# Editing a nanobody against a Flavobacteriaceae glutaredoxin family protein

The target is a glutaredoxin family protein from Flavobacteriaceae.

Target sequence: MEAIKLFGKATCHKSRFYKQWMSDNHIPYDFYELENDVMNQEFLTLFYANGEQHFPTIVIGNKTLRNPSVTKVSKQLIKASVEQLEEGYSEVSYKGQKYAVTKAIFNHGKSVKVYAENLKDGDFISFNLYHTKAGLQLKPCEMPEHKVIDFLKQYEHLQYGKSFSDSQMGKMYNHFGNMTITETV

Starting nanobody, numbered sequentially like the target: QVQLQESGGGLVQAGGSLRLSCAASGRTSNILIMGWYRQAPGKERELVATIFRDGDANYADSVRGRFTIARDNAKNTVYLQMNSLNPEDTAVYYCNAGLVFTGTGSLAAYWGQGTQVTVSS

Modelled complex:
Amino acid sequence: MEAIKLFGKATCHKSRFYKQWMSDNHIPYDFYELENDVMNQEFLTLFYANGEQHFPTIVIGNKTLRNPSVTKVSKQLIKASVEQLEEGYSEVSYKGQKYAVTKAIFNHGKSVKVYAENLKDGDFISFNLYHTKAGLQLKPCEMPEHKVIDFLKQYEHLQYGKSFSDSQMGKMYNHFGNMTITETV
Amino acid sequence: QVQLQESGGGLVQAGGSLRLSCAASGRTSNILIMGWYRQAPGKERELVATIFRDGDANYADSVRGRFTIARDNAKNTVYLQMNSLNPEDTAVYYCNAGLVFTGTGSLAAYWGQGTQVTVSS
């Protein structure tokens, strides 16, 4: 998966906020300064139509978020972390331990079930992810939401060094911080 | 490199419609955003509409509500449906694509050759 792209004006308060927020949460990103770089001026015009400010613009995978809230960015990062898990059986590292992960997709992609278990000590993570009219809904199964979010933030694929997107996505999602998933934006 | 080929321009009476197409070929996997610009005689080139990979679109105020941009990612093609045309829409319409090269962090923009749209009163 491609790195997060942050497009904006270096002097814009919200662009500076996101640069600091991503750094504080150890979220890797590339910043594209569009106002003061003459080489980028043609590219900048692709973002503007008359009337509305669209900056900062944040691209996560194929999804474009124009002037998003922190909540929207966090929900998209969680969605991308779940999408990066292989459907069916896979194995990941979490907190230095191997976890067996099962991901199942239902309802034409609108429901995802994830179950991850450390076979050595029986620790497990279990949750559903629903795509509803009200937005993305993360539903832990008999555990605190923060436990699920911690797993999604910190897991790494065991094919270490083989997949740029897997390792970097894990690092990016491991640090989306003190935020919780909410239904409100 | 990316090559852009426009089609669908022509002569139309005021109030009529046209549909422009722009097909991208070459190294299309790096295309993030596509769009349309236009340039009337004696005027600067102006943005008409843009669209991202996920279908998020933007329009210039002068065309909002009359023009619709759409994108077919499987065909690497962008479309501009132009309705309720008036003589002020007369211009050469240029397709544009914005590319992001993650390996180098470079940005590039590519332009088509343009297609003439003429709206008679």

All structures and effects on binding are computed predictions, not measurements.

## Round 1: D54Y/N58H

In CDR2, Asp54 lies against target Lys63 and Thr64, hydrogen-bonding to the latter's backbone, while Asn58 hydrogen-bonds to target His54 and Arg66. D54Y/N58H is a large predicted loss for binding. The variant has no reliable pose. Bulky rings may disrupt these polar contacts, but neither edit can be blamed individually.

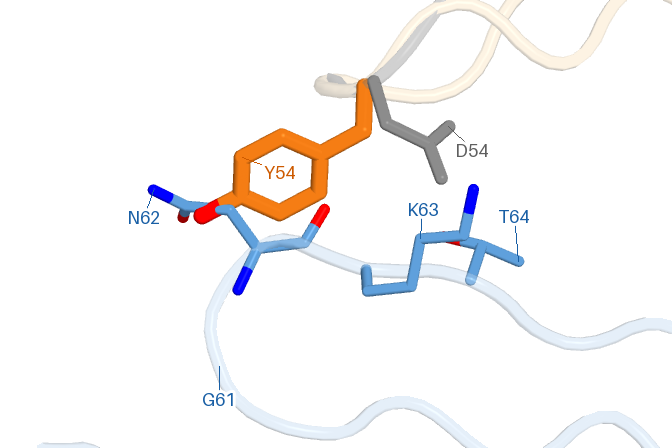
D54Y, overlaid on the earlier pose near target Lys63 and Thr64, with the old side chain gray, the new one orange and target residues blue. Only one of the repeated predictions is pictured each time, with dashes for its possible hydrogen bonds; only those that persist from model to model count as bonds in the text.

## Round 2: N58K

This edit alone replaces the binder asparagine bonded to target His54 and Arg66. Once N58K is in the sequence, predicted affinity is lower. Placement becomes uncertain, possibly because the lysine repels target Arg66.

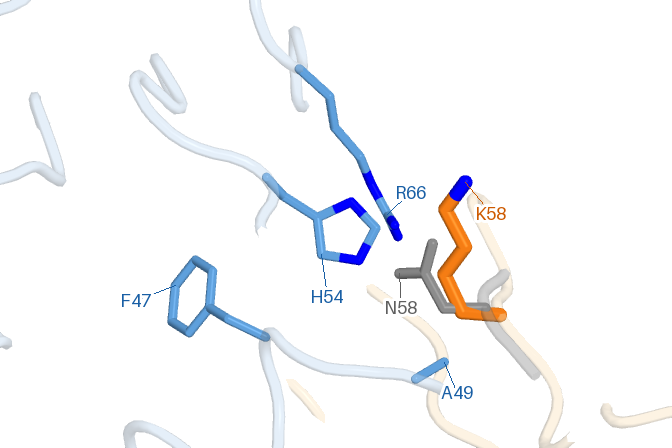
N58K near target His54 and Arg66.

## Round 3: D56Y/N96Y

CDR2 Asp56 forms a salt bridge with target Arg66, and CDR3 Asn96 rests on target Leu46. From what the model says, D56Y/N96Y likely diminishes binding. No convincing complex emerges. Either the lost charge pair or crowding at target Leu46 could be responsible.

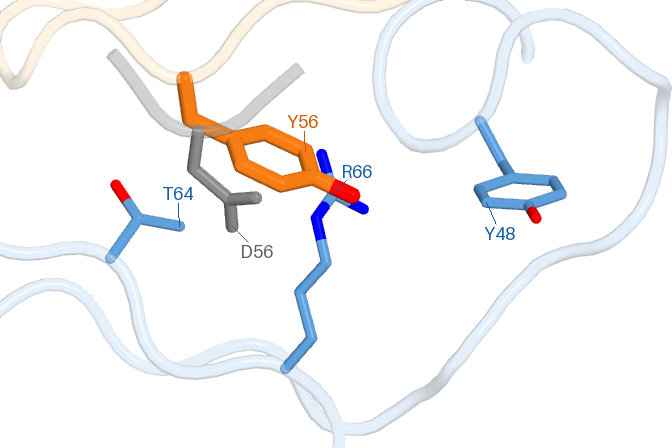
D56Y near target Thr64 and Arg66.

## Round 4: Y59T

CDR2 Tyr59 only grazes target Ala49 and Asn50. The binder with Y59T is a predicted hit comparable to the incumbent, still the starting design. Binder Asn58 and the Thr59 backbone now hydrogen-bond to target Asn50, apparently to little effect. The edit is not kept.

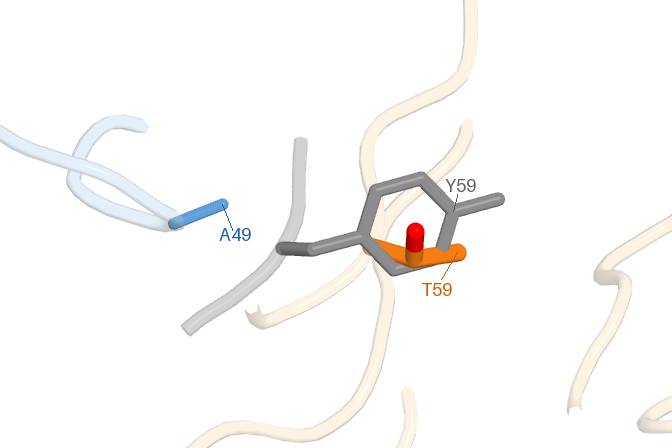
Y59T beside target Ala49.

## Round 5: V100R

CDR3 Val100 nestles among target Lys5, Phe7, Tyr32 and Phe43. With V100R, predicted affinity for the target worsens. The pose is unresolved, but a long cation probably fits poorly in an aromatic pocket bordered by lysine.

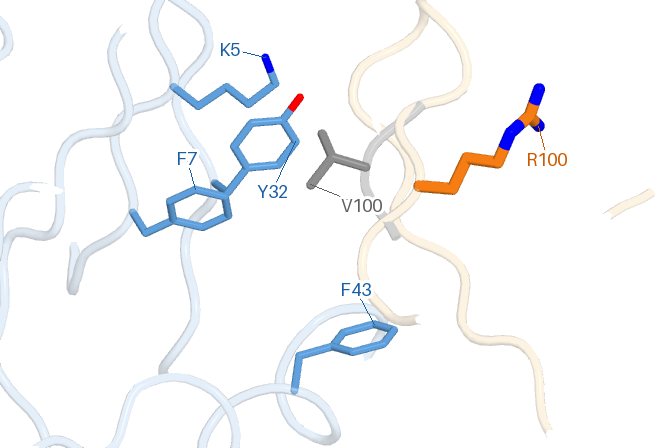
V100R among target Lys5, Phe7, Tyr32 and Phe43.

## Round 6: R53G/V100A

CDR2 Arg53 pairs with target Glu2 and hydrogen-bonds to target Asn62, while binder Val100 occupies the aromatic pocket. Predicted binding strength for the R53G/V100A variant seems higher than for the incumbent, which it replaces.

Binder Gly53 gives up both bonds, and Ala100 keeps its pocket contacts except target Phe43. Binder Phe101 and Gly103 gain backbone hydrogen bonds to target Tyr32 and Asp30, respectively. Smaller side chains may let the loops settle closer, though the two contributions cannot be separated.

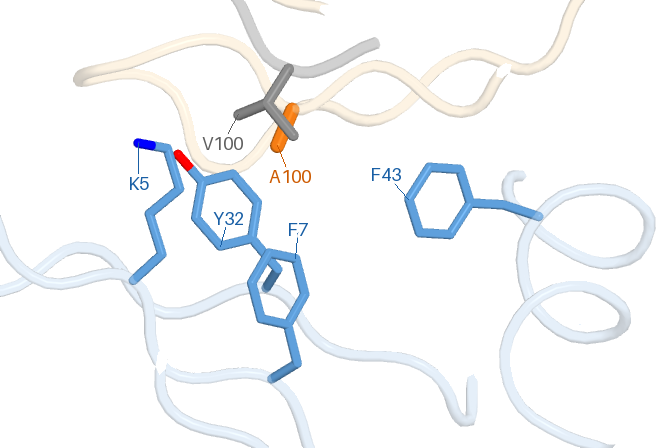
V100A among target Lys5, Phe7, Tyr32 and Phe43.

## Round 7: N30D/G53N/S106N/A109V

CDR1 Asn30 has no steady partner. Binder Gly53 skims target Asn62, CDR3 Ser106 skims target Tyr32, and CDR3 Ala109 hardly reaches target Glu42 and Phe43. N30D/G53N/S106N/A109V is a predicted gain for binding and becomes the incumbent.

Binder Asp30 forms a salt bridge with target Lys5, Asn53 rests on target Asn62, and Asn106 stays peripheral. Binder Val109 covers Glu42, Phe43 and Leu46 on the target's helix. Charge pairing and fuller packing may both help, but no edit is isolated.

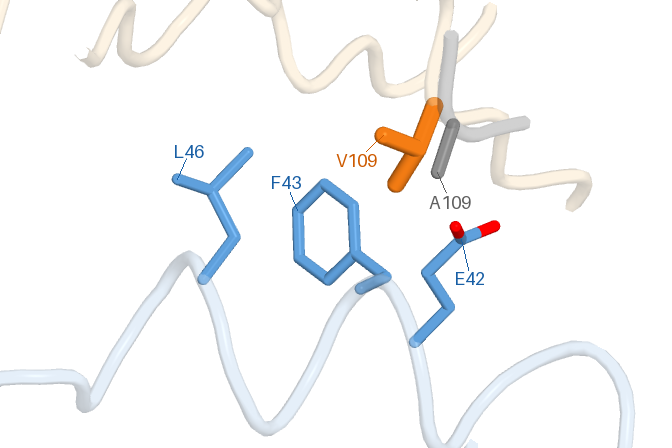
A109V against target Glu42, Phe43 and Leu46.

## Round 8: N53F

Binder Asn53 sits against Asn62 in a target loop. Once N53F is in the sequence, affinity is expected to be lower. The ring additionally reaches target Val59, but binder Leu32 loses that contact and the salt bridge to target Lys5 disappears. The added bulk seems to displace CDR1.

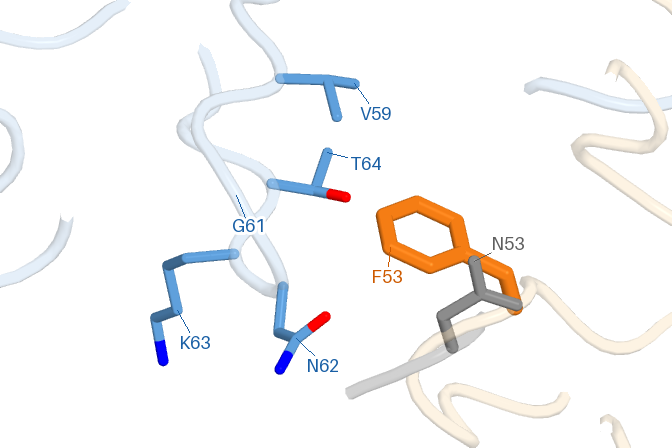
N53F near target Val59 and Asn62.

## Round 9: L32G/F101L

CDR1 Leu32 contacts target Phe7, Phe47 and Val59, and binder Phe101 bonds through its backbone to target Tyr32. From what the model says, L32G/F101L likely diminishes binding greatly. The binder cannot be placed reliably. Glycine would leave a hydrophobic patch uncovered, although this round cannot separate the edits.

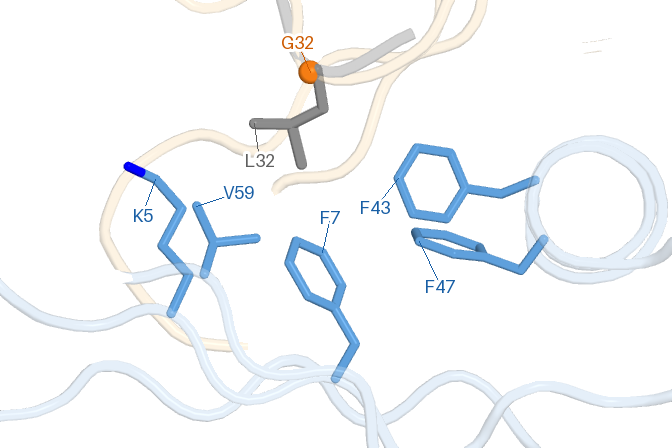
L32G facing target Phe7, Phe47 and Val59.

## Round 10: T50D

CDR2 Thr50 now makes only glancing contact with target Leu46 and Ala49. The binder with T50D is a weaker predicted hit than the incumbent. The aspartate finds no partner, while binder Ile33 loses target Phe47, Asn96 loses target Leu46, and the salt bridge to target Lys5 breaks. An unpaired charge is probably costly beside this nonpolar surface.

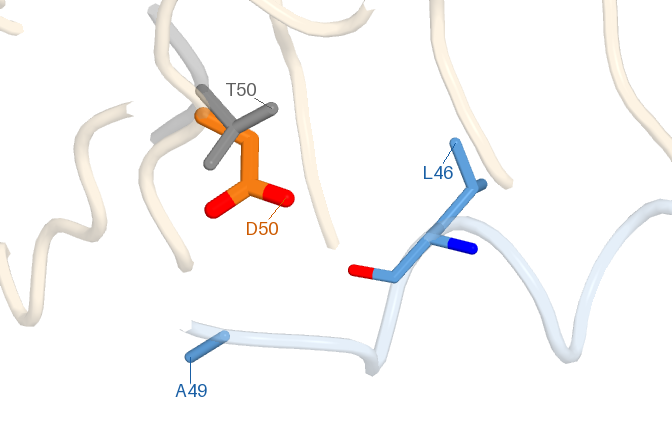
T50D near target Leu46 and Ala49.

## Round 11: D30E/L99F

Binder Asp30 pairs with target Lys5, and CDR3 Leu99 brushes target Phe43. With D30E/L99F, predicted affinity is maintained, and the incumbent stays. Binder Glu30 has no lasting contact and Phe99 remains marginal. The salt bridge thus appears dispensable here, perhaps offset by new packing of binder Leu32 and Ala100 against target Lys5.

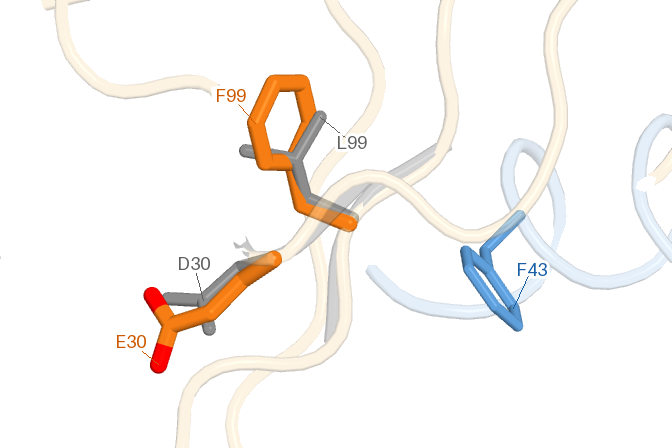
D30E/L99F, with the old binder overlaid on the new pose and target Phe43 shown.

## Round 12: F101L

Binder Phe101 engages target Tyr32 through a backbone hydrogen bond. Predicted binding strength for the F101L variant seems level with the incumbent, which is retained. Leucine keeps the bond, so the ring appears unnecessary. This points to L32G as the main liability in round 9.

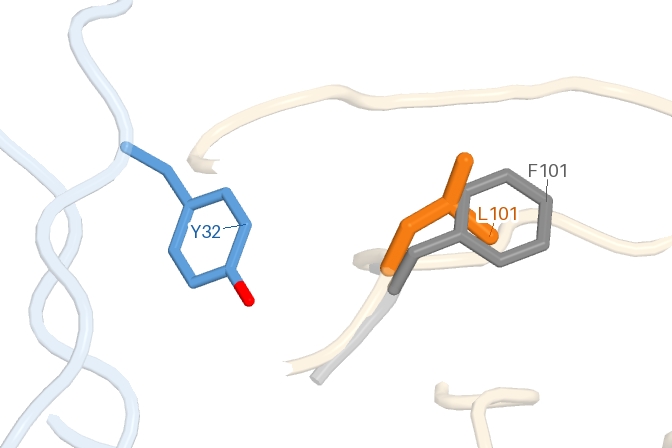
F101L beside target Tyr32.

## Round 13: L32V

Binder Leu32 lies across target Phe7, Phe47 and Val59. L32V is a predicted gain for binding and is carried forward. Valine trades target Val59 for Phe43, so it touches target Phe7, Phe43 and Phe47 together. A compact branched group plausibly fits this aromatic cluster better than leucine, while supplying the nonpolar surface that glycine lacks.

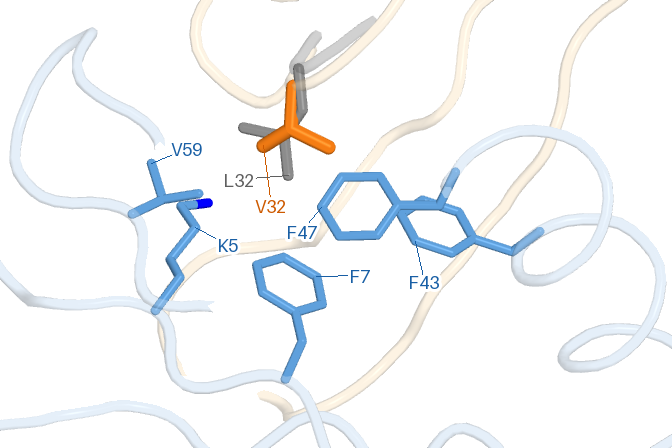
L32V among target Phe7, Phe43, Phe47 and Val59.

## Round 14: D30N/N53L/N106S/V109L

Binder Asp30 pairs with target Lys5, Asn53 meets target Asn62, Asn106 grazes target Tyr32, and Val109 covers target Glu42, Phe43 and Leu46. Once D30N/N53L/N106S/V109L is in the sequence, predicted affinity is lower.

The salt bridge is lost, while binder Leu53 and Ser106 keep their predecessors' contacts. Binder Leu109 swaps target Leu46 for Met39, and framework Trp111 loses its hydrogen bond to target Glu42. Any of the edits might contribute.

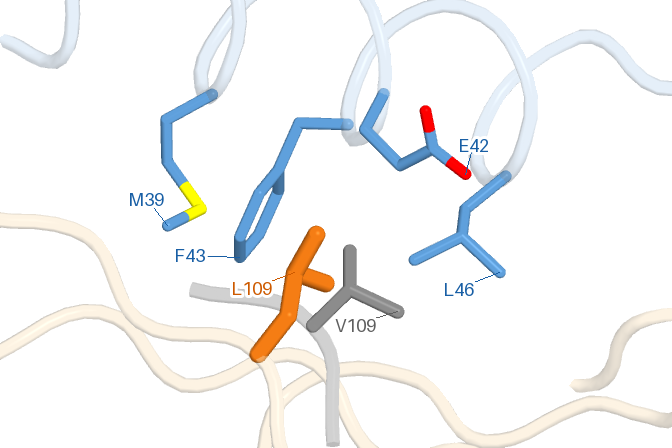
V109L near target Met39, Glu42, Phe43 and Leu46.

## Round 15: I33V

CDR1 Ile33 leans on target Leu46 and Phe47. From what the model says, I33V likely has no effect on binding, and it is not adopted. Valine preserves both contacts, suggesting that isoleucine's extra carbon matters little.

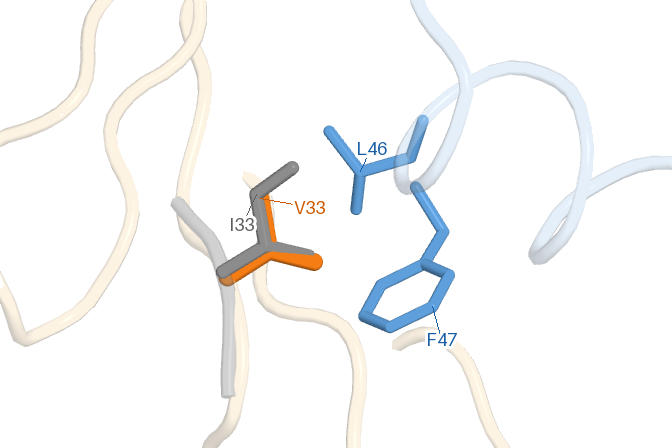
I33V against target Leu46 and Phe47.

## Round 16: D30E/N53Y/D54G/G105A

Binder Asp30 pairs with target Lys5, Asn53 meets target Asn62, and CDR3 Gly105 skims target Phe31 and Tyr32. Binder Asp54 forms a salt bridge with target Lys63 and hydrogen-bonds to the backbone of target Asn62 and Thr64. The binder with D30E/N53Y/D54G/G105A is a weaker predicted hit than the incumbent.

Binder Glu30 is unpaired, Tyr53 and Gly54 scarcely reach target Asn62, and Ala105 stays peripheral. Binder Asp56 also loses its bridge to target Arg66. Dismantling this polar network is a plausible cause, though no single edit is shown responsible.

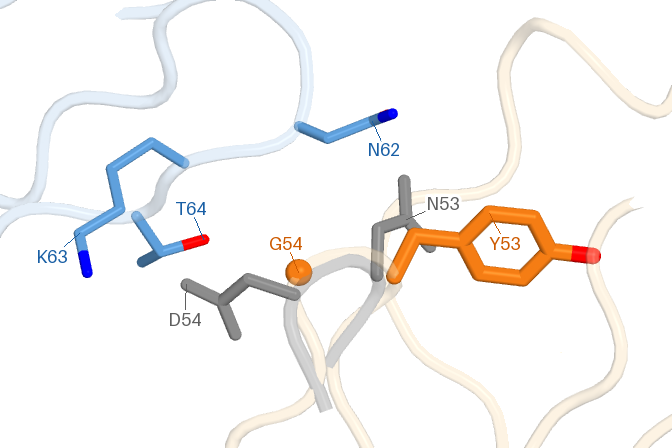
D54G/N53Y near target Asn62, Lys63 and Thr64.

## Round 17: G98S

CDR3 Gly98 lies just off target Phe43 and Leu46. With G98S, predicted affinity worsens. Serine presses on target Phe43 and the pose shifts, pulling binder Val32 and Ile33 off target Phe47. There seems to be little room for even a small side chain.

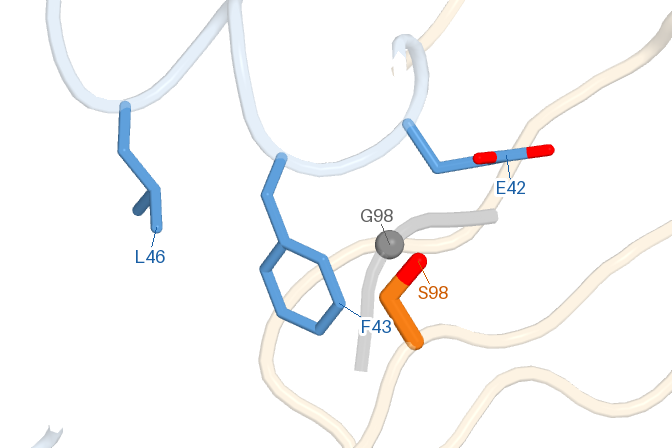
G98S near target Glu42, Phe43 and Leu46.

## Round 18: N53L/V109L

Binder Asn53 rests on target Asn62, and Val109 on target Glu42, Phe43 and Leu46. Predicted binding strength for the N53L/V109L variant seems lower than for the incumbent.

As in round 14, binder Leu53 keeps its contact, Leu109 moves from target Leu46 to Met39, and Trp111 loses its bond to target Glu42. The pair therefore suffices for a predicted loss. Leucine may be too long at binder position 109, but it is never tested alone.

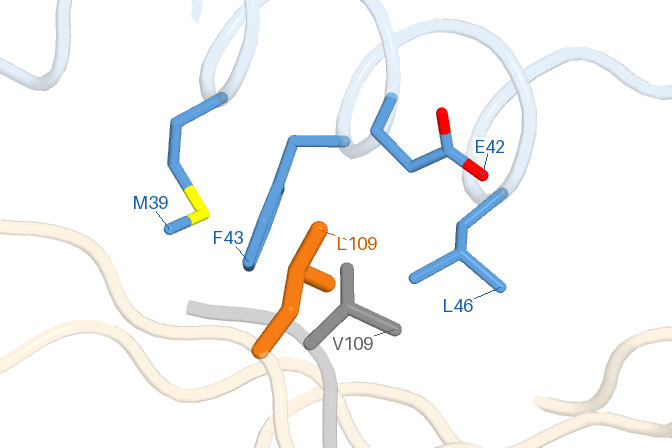
V109L against target Met39, Glu42, Phe43 and Leu46.

## The final design

The best design comes from round 13 and carries N30D/L32V/R53N/V100A/S106N/A109V relative to the start. Its predicted binding is far better, with moderate confidence in the modelled interface.

Final sequence: QVQLQESGGGLVQAGGSLRLSCAASGRTSDIVIMGWYRQAPGKERELVATIFNDGDANYADSVRGRFTIARDNAKNTVYLQMNSLNPEDTAVYYCNAGLAFTGTGNLAVYWGQGTQVTVSS

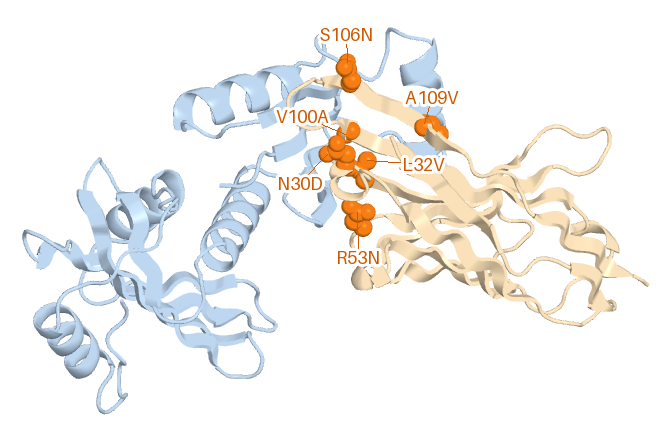
The final complex, with the target pale blue, the binder pale orange and side chains that differ from the start as orange spheres.

## What the target wants from a binder

The predictions favor compact nonpolar side chains over target Phe7, Tyr32, Phe43, Leu46 and Phe47. On the binder, that means valine at 32, isoleucine or valine at 33 and, less certainly, alanine at 100 and valine at 109. Glycine at 98 appears to preserve the fit. Binder positions 101 and 103 contribute backbone hydrogen bonds, and 101 accepts phenylalanine or leucine.

Around this core, the predictions favor binder Asp54 and Asp56 opposite target Lys63 and Arg66, with asparagine at binder positions 53 and 58. Framework Trp111 bonds to target Glu42, while the bridge from binder Asp30 to target Lys5 seems optional.

They disfavor a positive charge at binder position 58 or 100, aspartate at 50, phenylalanine at 53, serine at 98, leucines at 53 and 109 together and, by inference, glycine at 32.